Researcher: The target is human calsequestrin-2: LNFPTYDGKDRVVSLSEKNFKQVLKKYDLLCLYYHEPVSSDKVTQKQFQLKEIVLELVAQVLEHKAIGFVMVDAKKEAKLAKKLGFDEEGSLYILKGDRTIEFDGEFAADVLVEFLLDLIEDPVEIISSKLEVQAFERIEDYIKLIGFFKSEDSEYYKAFEEAAEHFQPYIKFFATFDKGVAKKLSLKMNEVDFYEPFMDEPIAIPNKPYTEEELVEFVKEHQRPTLRRLRPEEMFETWEDDLNGIHIVAFAEKSDPDGYEFLEILKQVARDNTDNPDLSILWIDPDDFPLLVAYWEKTFKIDLFRPQIGVVNVTDADSVWMEIPDDDDLPTAEELEDWIEDVLSGKIN

The starting nanobody, numbered sequentially along its chain, is: QVQLQESGGGLVQAGGSLRLSCTTSGFKLYRYAFSWFRQAPGEEREFVGAISWSGGSTDYADSVKGRFTISRDNAKNTFYLQMNSLKTEDTAVYYCAASKYRYFDYTPSEYDYWGQGTQVTVSS

Here is the predicted structure of the unmutated complex.
């Protein structure tokens, strides 16, 4: 996605006690940067200016959408911040209807544009054709749910839609009202299937029909797949979801033949070990994070554009990486499983 | 159908404590800011305190700071006003209120949803 040059037009509004009610009433979706006080310190000023430019670019790109872009200075508008319930300086908040979402991803223009565009879509995508079933089936790297309901007026569809709003835009929710589609997907009336990334078979959520709360609880209990892709729009939240202070991290560039093959091996390891609750492999495609490559290469002392698997300590960022020589074949699934077992048992740390 | 209902008012000696409850229905409690107001006979409703939608931000009138605490229990759809070191000046009808907009304010006219009120009487 190529972004236009910033045209210099100020689109991001500074909120104050004088204008915030008018601004909040104007927009159904509001992107709000609750920023730290801007001091005379040159580092702080540069960091703020970079984030301000990102927001102005996003606002320019999305100018024709009904999305508001605002800033709140944590010191100058401390009373307003209290009224709005914001308590973490430096955070980006997205206000959609009665939801407040704390954005916990990379503060980058392309990431924010896609995140906001996903939020303005309906929380549930309706599938009504064979082509749409095929498109649904090709999505393998997301958690996704699909349900079969009588109509959009069904109380069970409405509960499903409310559950989808809870997880939008991170988890994909789909529904069909078409008996033919339901037959192709082996769905019974009011049944919902849960798809873990990269697995062969979905899980039929037990005890249909469901309330919103039952669906939300089920999804929360199943949010840590055995293999998951790190995504820019939630990277910090995902990183905070460690197992016993570590992440098992695998770099695999999907667009590269060796990276593609390594990812296929990782998928097989995940399928064979999906019953292990102590295992969740975090797959990182370096193409998703062009601004972080240099930082990670320096921190981990590895080449991110080659197949890599390692263990990273979340407290101090110490890491240990499996040796995969440049001129050798990729490790087998068995070699990966053995290495992973050594990590989980504490032999490697 | 949105409803707010206060309970826990009554007669208490000066220096005593009382805990008011505001039970809600028709709200997802954690998505709205809530406030307590009070009204003494012949006076306007005055702000007592508020709690943000997240529960992480509270504010209080100067007259009650350090003595009153607002809290919430989302599982019970209830928020509370703990009143300690009560004074005769605290005698009033206490109201809970919710804003249609996810912010709290100090002015009663900014609130769309009100409870019926509960009487607190502090005797010397």
């Amino acid at each position: 996605l190529n972004f236009p040059t910033y045209d210099g037009k100020d689109r991001v509004v500074s909120l104050s006690e004088k204008n915030f009610k008018q601004v909040l009433k104007k927009y159904d979706l509001l992107c709000l940067y609750y920023h730290e006080p801007v001091s005379s310190d040159k580092v702080t000023q540069k960091q703020f200016q970079l984030k301000e430019i990102v927001l102005e670019l996003v606002a320019q790109v999305l100018e024709h959408k009904a999305i508001g872009f605002v800033m709140v200075d944590a010191k100058k508008e401390a009373k307003l911040a209290k009224k709005l319930g914001f308590d973490e300086e430096g955070s980006l908040y997205i206000l959609k209807g009665d939801r407040t979402i704390e954005f916990d991803g990379e503060f980058a223009a392309d990431v924010l544009v896609e995140f906001l565009l996903d939020l303005i879509e309906d929380p549930v995508e309706i599938i009504s054709s064979k082509l749409e079933v095929q498109a649904f089936e090709r999505i393998e790297d997301y958690i996704k749910l699909i349900g079969f309901f009588k109509s959009e007026d069904s109380e069970y569809y409405k509960a499903f839609e409310e559950a989808a709003e809870h997880f939008q835009p991170y988890i994909k929710f789909f529904a069909t009202f078409d008996k033919g589609v339901a037959k192709k997907l082996s769905l019974k009336m009011n049944e919902v299937d849960f798809y873990e990334p990269f697995m062969d078979e979905p899980i039929a959520i037990p005890n249909k029909p469901y309330t919103e709360e039952e669906l939300v609880e089920f999804v929360k209990e199943h949010q840590r797949p055995t293999l998951r892709r790190l995504r820019p729009e939630e990277m910090f939240e995902t990183w905070e979801d460690d197992l016993n202070g570590i992440h098992i991290v695998a770099f695999a560039e999907k667009s590269d033949p060796d990276g593609y093959e390594f990812l296929e091996i990782l998928k097989q390891v995940a399928r064979d070990n999906t019953d292990n609750p102590d295992l969740s492999i975090l797959w990182i495609d370096p193409d998703d994070f062009p601004l972080l490559v240099a930082y990670w290469e320096k921190t981990f002392k590895i080449d991110l554009f080659r197949p890599q698997i390692g263990v990273v300590n979340v407290t101090d960022a110490d890491s240990v990486w499996m040796e995969i020589p440049d001129d050798d074949d990729l490790p087998t699934a068995e070699e990966l499983e053995d290495w992973i077992e050594d990590v989980l048992s504490g032999k490697i740390n | 159908q949105v409803q707010l209902q206060e309970s826990g008012g009554g007669l208490v000696q000066a220096g005593g404590s009382l805990r008011l409850s505001c039970t809600t229905s028709g709200f997802k409690l954690y998505r709205y800011a809530f406030s307590w107001f009070r009204q003494a006979p012949g006076e306007e409703r005055e702000f007592v305190g508020a709690i943000s939608w997240s529960g992480g931000s509270t504010d209080y009138a100067d007259s009650v700071k350090g003595r009153f605490t607002i809290s919430r229990d989302n599982a019970k759809n209830t928020f509370y006003l703990q009143m300690n070191s009560l004074k005769t000046e605290d005698t009033a009808v206490y109201y809970c209120a919710a804003s249609k907009y996810r912010y709290f304010d100090y002015t009663p006219s900014e609130y769309d949803y009100w409870g019926q009120g509960t009487q607190v009487t502090v005797s010397s």

Modeller: All structures and binding outcomes here are computed predictions, not measurements.

Researcher: The first candidate is R31W+R102N. Binder R31, in CDR1, forms a salt bridge with target D98 and lies against R99. R102, in CDR3, touches target L95 and D98 and hydrogen-bonds to T100 and the G97 and R99 backbones. Does binding go down?

Modeller: Yes, it is predicted to fall. No reliable pose emerges. Losing both arginines near an aspartate may explain this, though their effects cannot be separated.

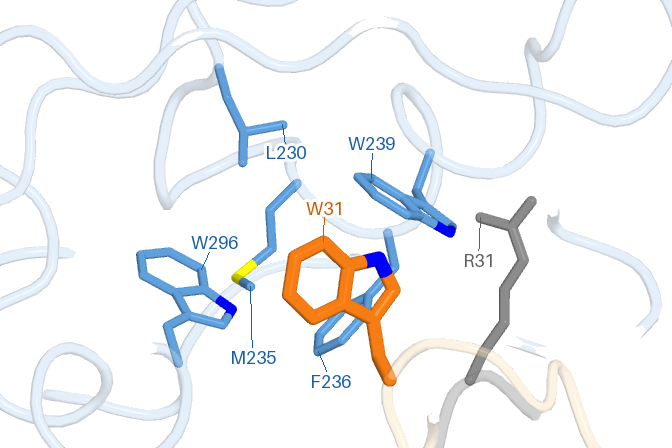
R31W is shown with the old binder overlaid on the new pose, the old side chain gray, the new orange, and target L230, M235, F236, W239 and W296 blue. In every panel, a dashed line is a polar contact in that particular model; only those that persist from model to model count as bonds in the text.

Researcher: In CDR2, W53 touches target T100 and hydrogen-bonds to the L84 backbone, while G56 grazes target D87. Is W53E+G56Y better, worse or the same as the starting baseline?

Modeller: Worse, as predicted, with no dependable pose. Glutamate may forfeit the indole's packing, or tyrosine may crowd the loop.

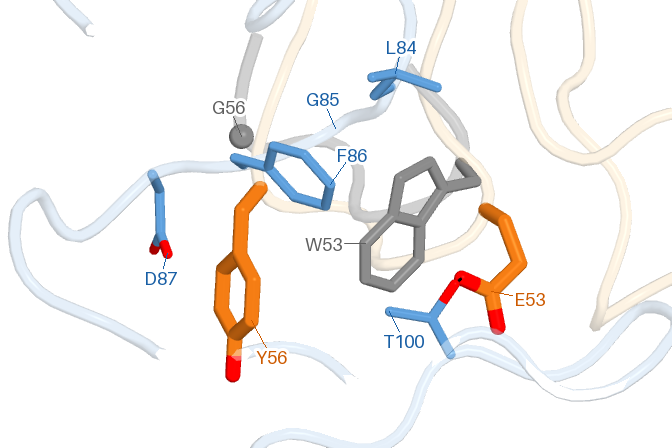
W53E+G56Y is shown with target L84, G85, F86, D87 and T100.

Researcher: Does Y30S+A98R improve binding? Neither Y30 in CDR1 nor A98 in CDR3 holds a target contact.

Modeller: Yes, predicted binding improves greatly, making this the baseline. Neither new residue steadily touches the target, but binder Y32 gains a hydrogen bond to target D98, and binder S57 settles against target K82. The effect may be indirect, through loop shape.

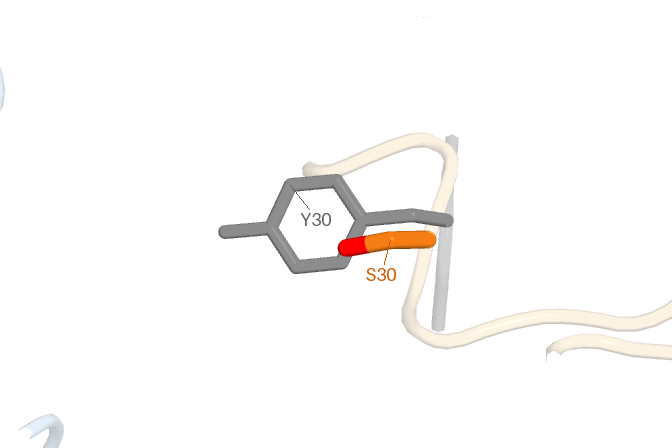
Y30S is shown, with no target residue close enough to draw.

Researcher: Next is W53A+T58Q+R102W+F104W. Binder W53 contacts target L84, F86 and T100, and T58 grazes target K82. R102 engages target L95 and G97 through R99. F104 rests on target K82 and K83, with a backbone hydrogen bond to the latter. Does binding drop?

Modeller: Yes, sharply in the prediction. A53 loses contact, while Q58 gains a backbone hydrogen bond to target K82. Both new tryptophans pack, but these positions lose their bonds to the target's R99 and K83 backbones. Binder Y32 also loses its bond. Bulk seems a poor substitute for these interactions, though no single replacement can be blamed.

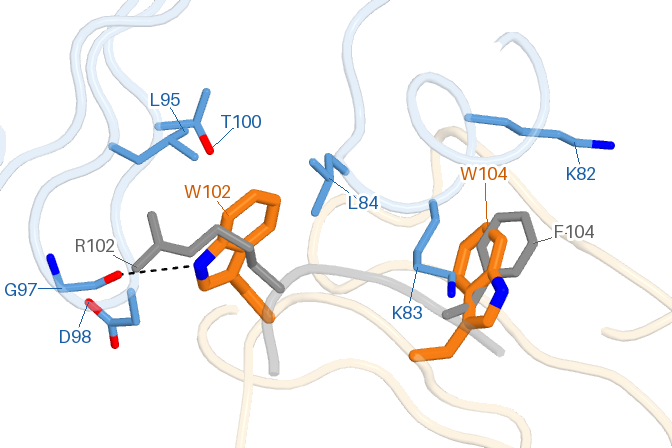
R102W+F104W is shown with target K82, K83, L84, L95, G97, D98 and T100.

Researcher: How does S30D+R98A compare with the baseline? Neither old residue has a stable target contact.

Modeller: It is predicted to be slightly worse. The new residues have none either, so contacts do not explain it.

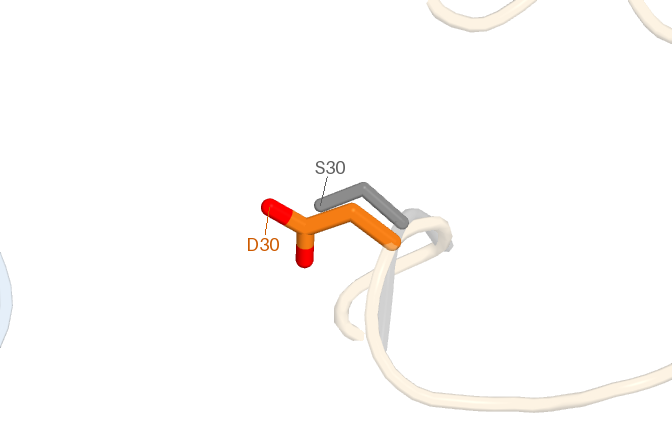
S30D is shown without any target residue nearby.

Researcher: Does S30D+G56S+S57T+R98T+Y101W improve binding? Binder S30 and R98 lack steady contacts, G56 grazes target D87, S57 touches target K82 and bonds to its backbone, and Y101 leans on target K25.

Modeller: Yes, modelled binding improves, and all five enter the baseline. S56 hydrogen-bonds to target D87, and T57 keeps serine's contacts while adding target G85. W101 still meets target K25, D30 and T98 remain unengaged, and binder Y32 now also packs against target D98. Small hydroxyl side chains plausibly suit the target loop beside CDR2, but their contribution is not isolated.

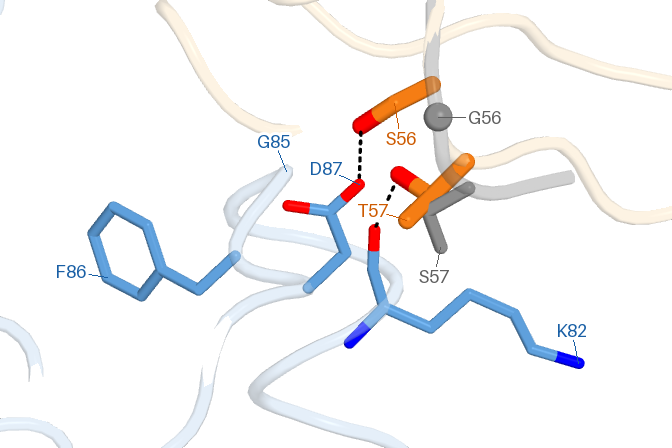
G56S+S57T is shown with target K82, G85, F86 and D87.

Researcher: Y32N+T57Q replaces the tyrosine on target D98 and the threonine on target K82 and G85. Does binding weaken?

Modeller: Yes, it is expected to. N32 loses contact. Q57 keeps the packing but bonds to the backbone of target F86 instead of K82, and binder Y103 slips off target K83. Asparagine may be too short to replace the ring, and contacts gained elsewhere apparently do not compensate.

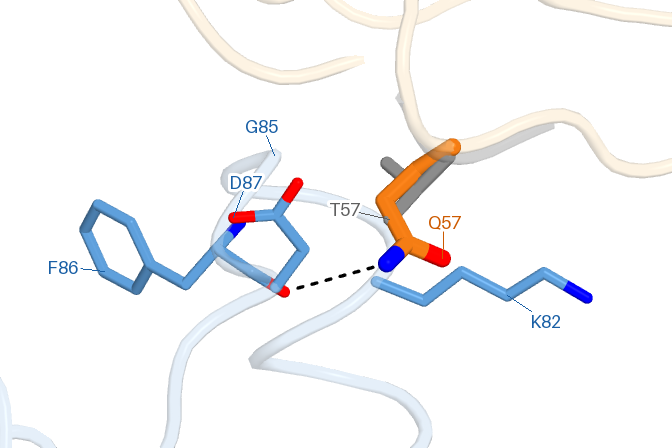
T57Q is shown with target K82, G85, F86 and D87.

Researcher: K100, in CDR3, has no steady target partner. Is K100R better, worse or the same?

Modeller: About the same by prediction, so the baseline stays. Arginine keeps the charge and also finds no partner, which probably explains it.

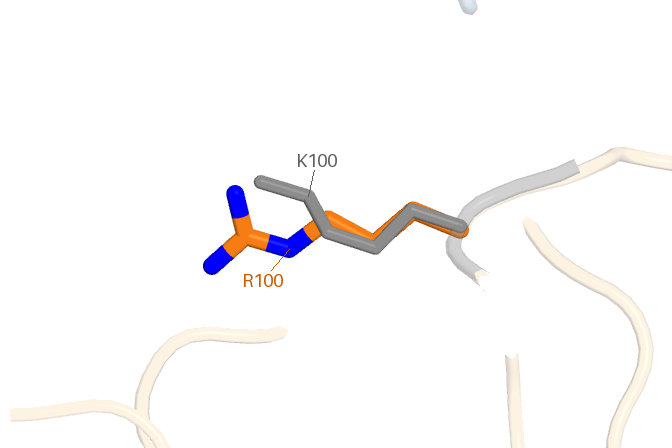
K100R is shown, with no target residue in drawing range.

Researcher: Does T98V+K100R+W101Y help? Of these binder residues, only W101 steadily touches the target, at K25.

Modeller: No, computed binding is slightly worse. Y101 keeps that contact, and V98 and R100 make none. Binder R102 loses its bond to the target's R99 backbone, perhaps through a small CDR3 shift.

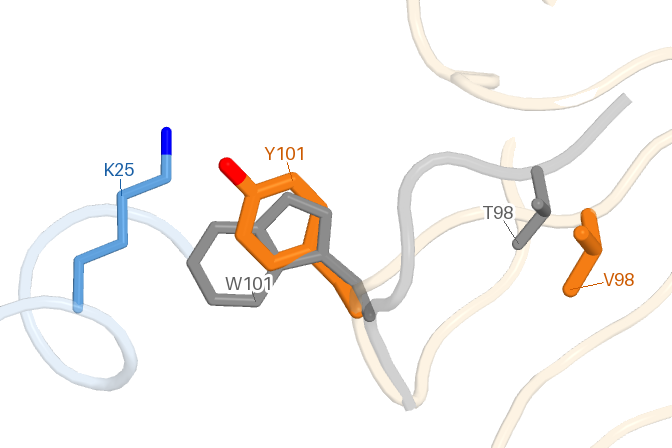
T98V+W101Y is shown with target K25.

Researcher: K28, in CDR1, pairs with target E212, and W101 rests on target K25. Does K28R+W101Y lower binding?

Modeller: No, predicted binding stays about level, and the baseline is unchanged. R28 keeps the salt bridge and adds packing and a hydrogen bond with target H166, while Y101 loses its contact. Gain and loss may cancel.

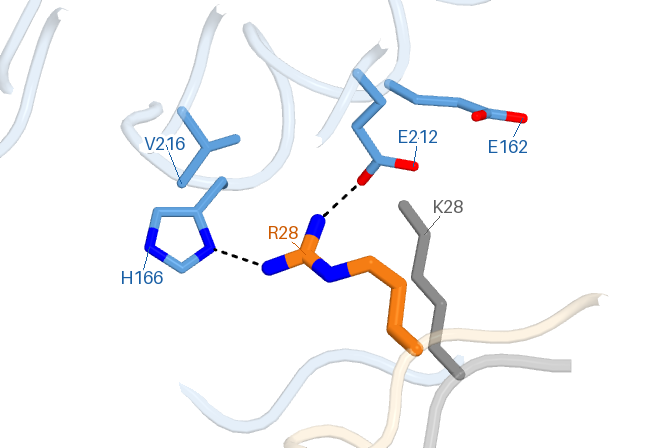
K28R is shown with target E162, H166, E212 and V216.

Researcher: Where does T98K+K100R stand against the baseline? Neither old residue engages the target.

Modeller: It is predicted to be slightly better and becomes the baseline. Neither new residue makes steady contact, and binder D59 loses its salt bridge to target K82. Since K100R alone is neutral, K98 or the pairing probably helps, for reasons the contacts do not reveal.

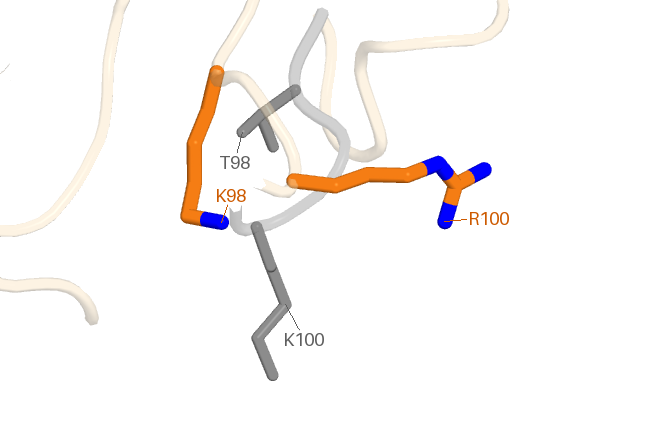
T98K+K100R is shown without nearby target residues.

Researcher: Does F34I+S35G+W101Y improve binding? F34 and S35, in CDR1, lack stable target contacts, while W101 touches target K25.

Modeller: No, the prediction is roughly neutral, so it is not kept. None of the new residues holds a contact, but binder W53 gains packing with target G85 and Y93, possibly offsetting the loss.

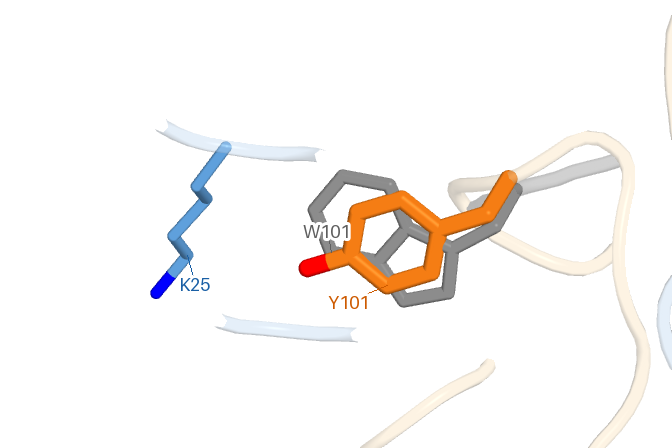
W101Y is shown with target K25.

Researcher: Binder D59 touches target K82, and F104 lies across target K82 and K83. Does binding fall with D59G+F104E?

Modeller: Yes, the predicted fall is large, leaving no credible pose. Lost packing on those lysines is a possible cause.

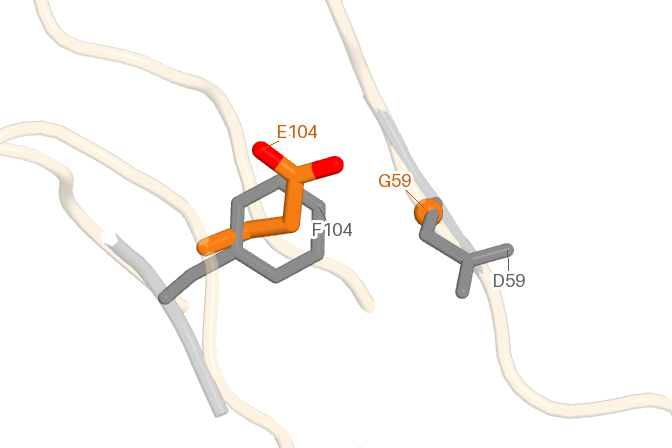
D59G+F104E is shown with the old binder overlaid on the new pose and no target residue nearby.

Researcher: Is F104E alone, replacing that ring on the target lysines, better, worse or the same as the baseline?

Modeller: Far worse in the prediction, again without a reliable pose, so this replacement suffices to do the damage. Glutamate complements lysine's charge, but this spot seems to need a ring against the lysines' hydrocarbon stems.

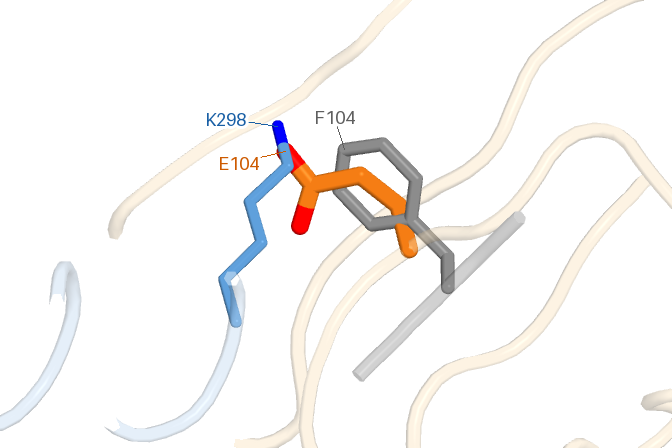
F104E is shown with target K298, the old binder overlaid on the new pose.

Researcher: Which design is best overall?

Modeller: The last baseline, Y30D+G56S+S57T+A98K+K100R+Y101W relative to the start, which is predicted to bind far better than the original: QVQLQESGGGLVQAGGSLRLSCTTSGFKLDRYAFSWFRQAPGEEREFVGAISWSGSTTDYADSVKGRFTISRDNAKNTFYLQMNSLKTEDTAVYYCAKSRWRYFDYTPSEYDYWGQGTQVTVSS

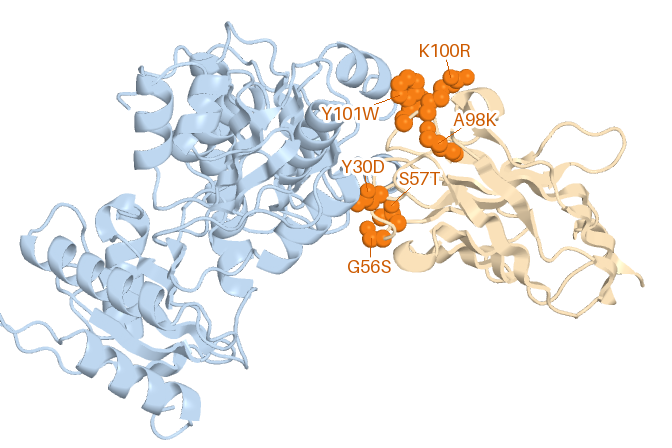
The final complex is shown with the target pale blue, the binder pale orange, and changed side chains as orange spheres.

Researcher: What does this target want from a binder?

Modeller: The predictions favor a CDR3 with arginine at 102 bonding to target G97, R99 and T100, and phenylalanine at 104 on target K82 and K83. Binder Y103 packs among target F20, L24 and L84, Y106 meets target K79 and K83, and D105 and E110 pair with target lysines, though these four are never varied.

They also favor binder R31 and Y32 beside target D98, tryptophan at 53, and small hydroxyl residues at 56 and 57, all on evidence from combined replacements. Binder positions without steady contacts, such as 30 and 98, can matter too. The clearest thing to avoid is glutamate at 104, and every combination removing binder Y32, W53 or R102 also weakens predicted binding.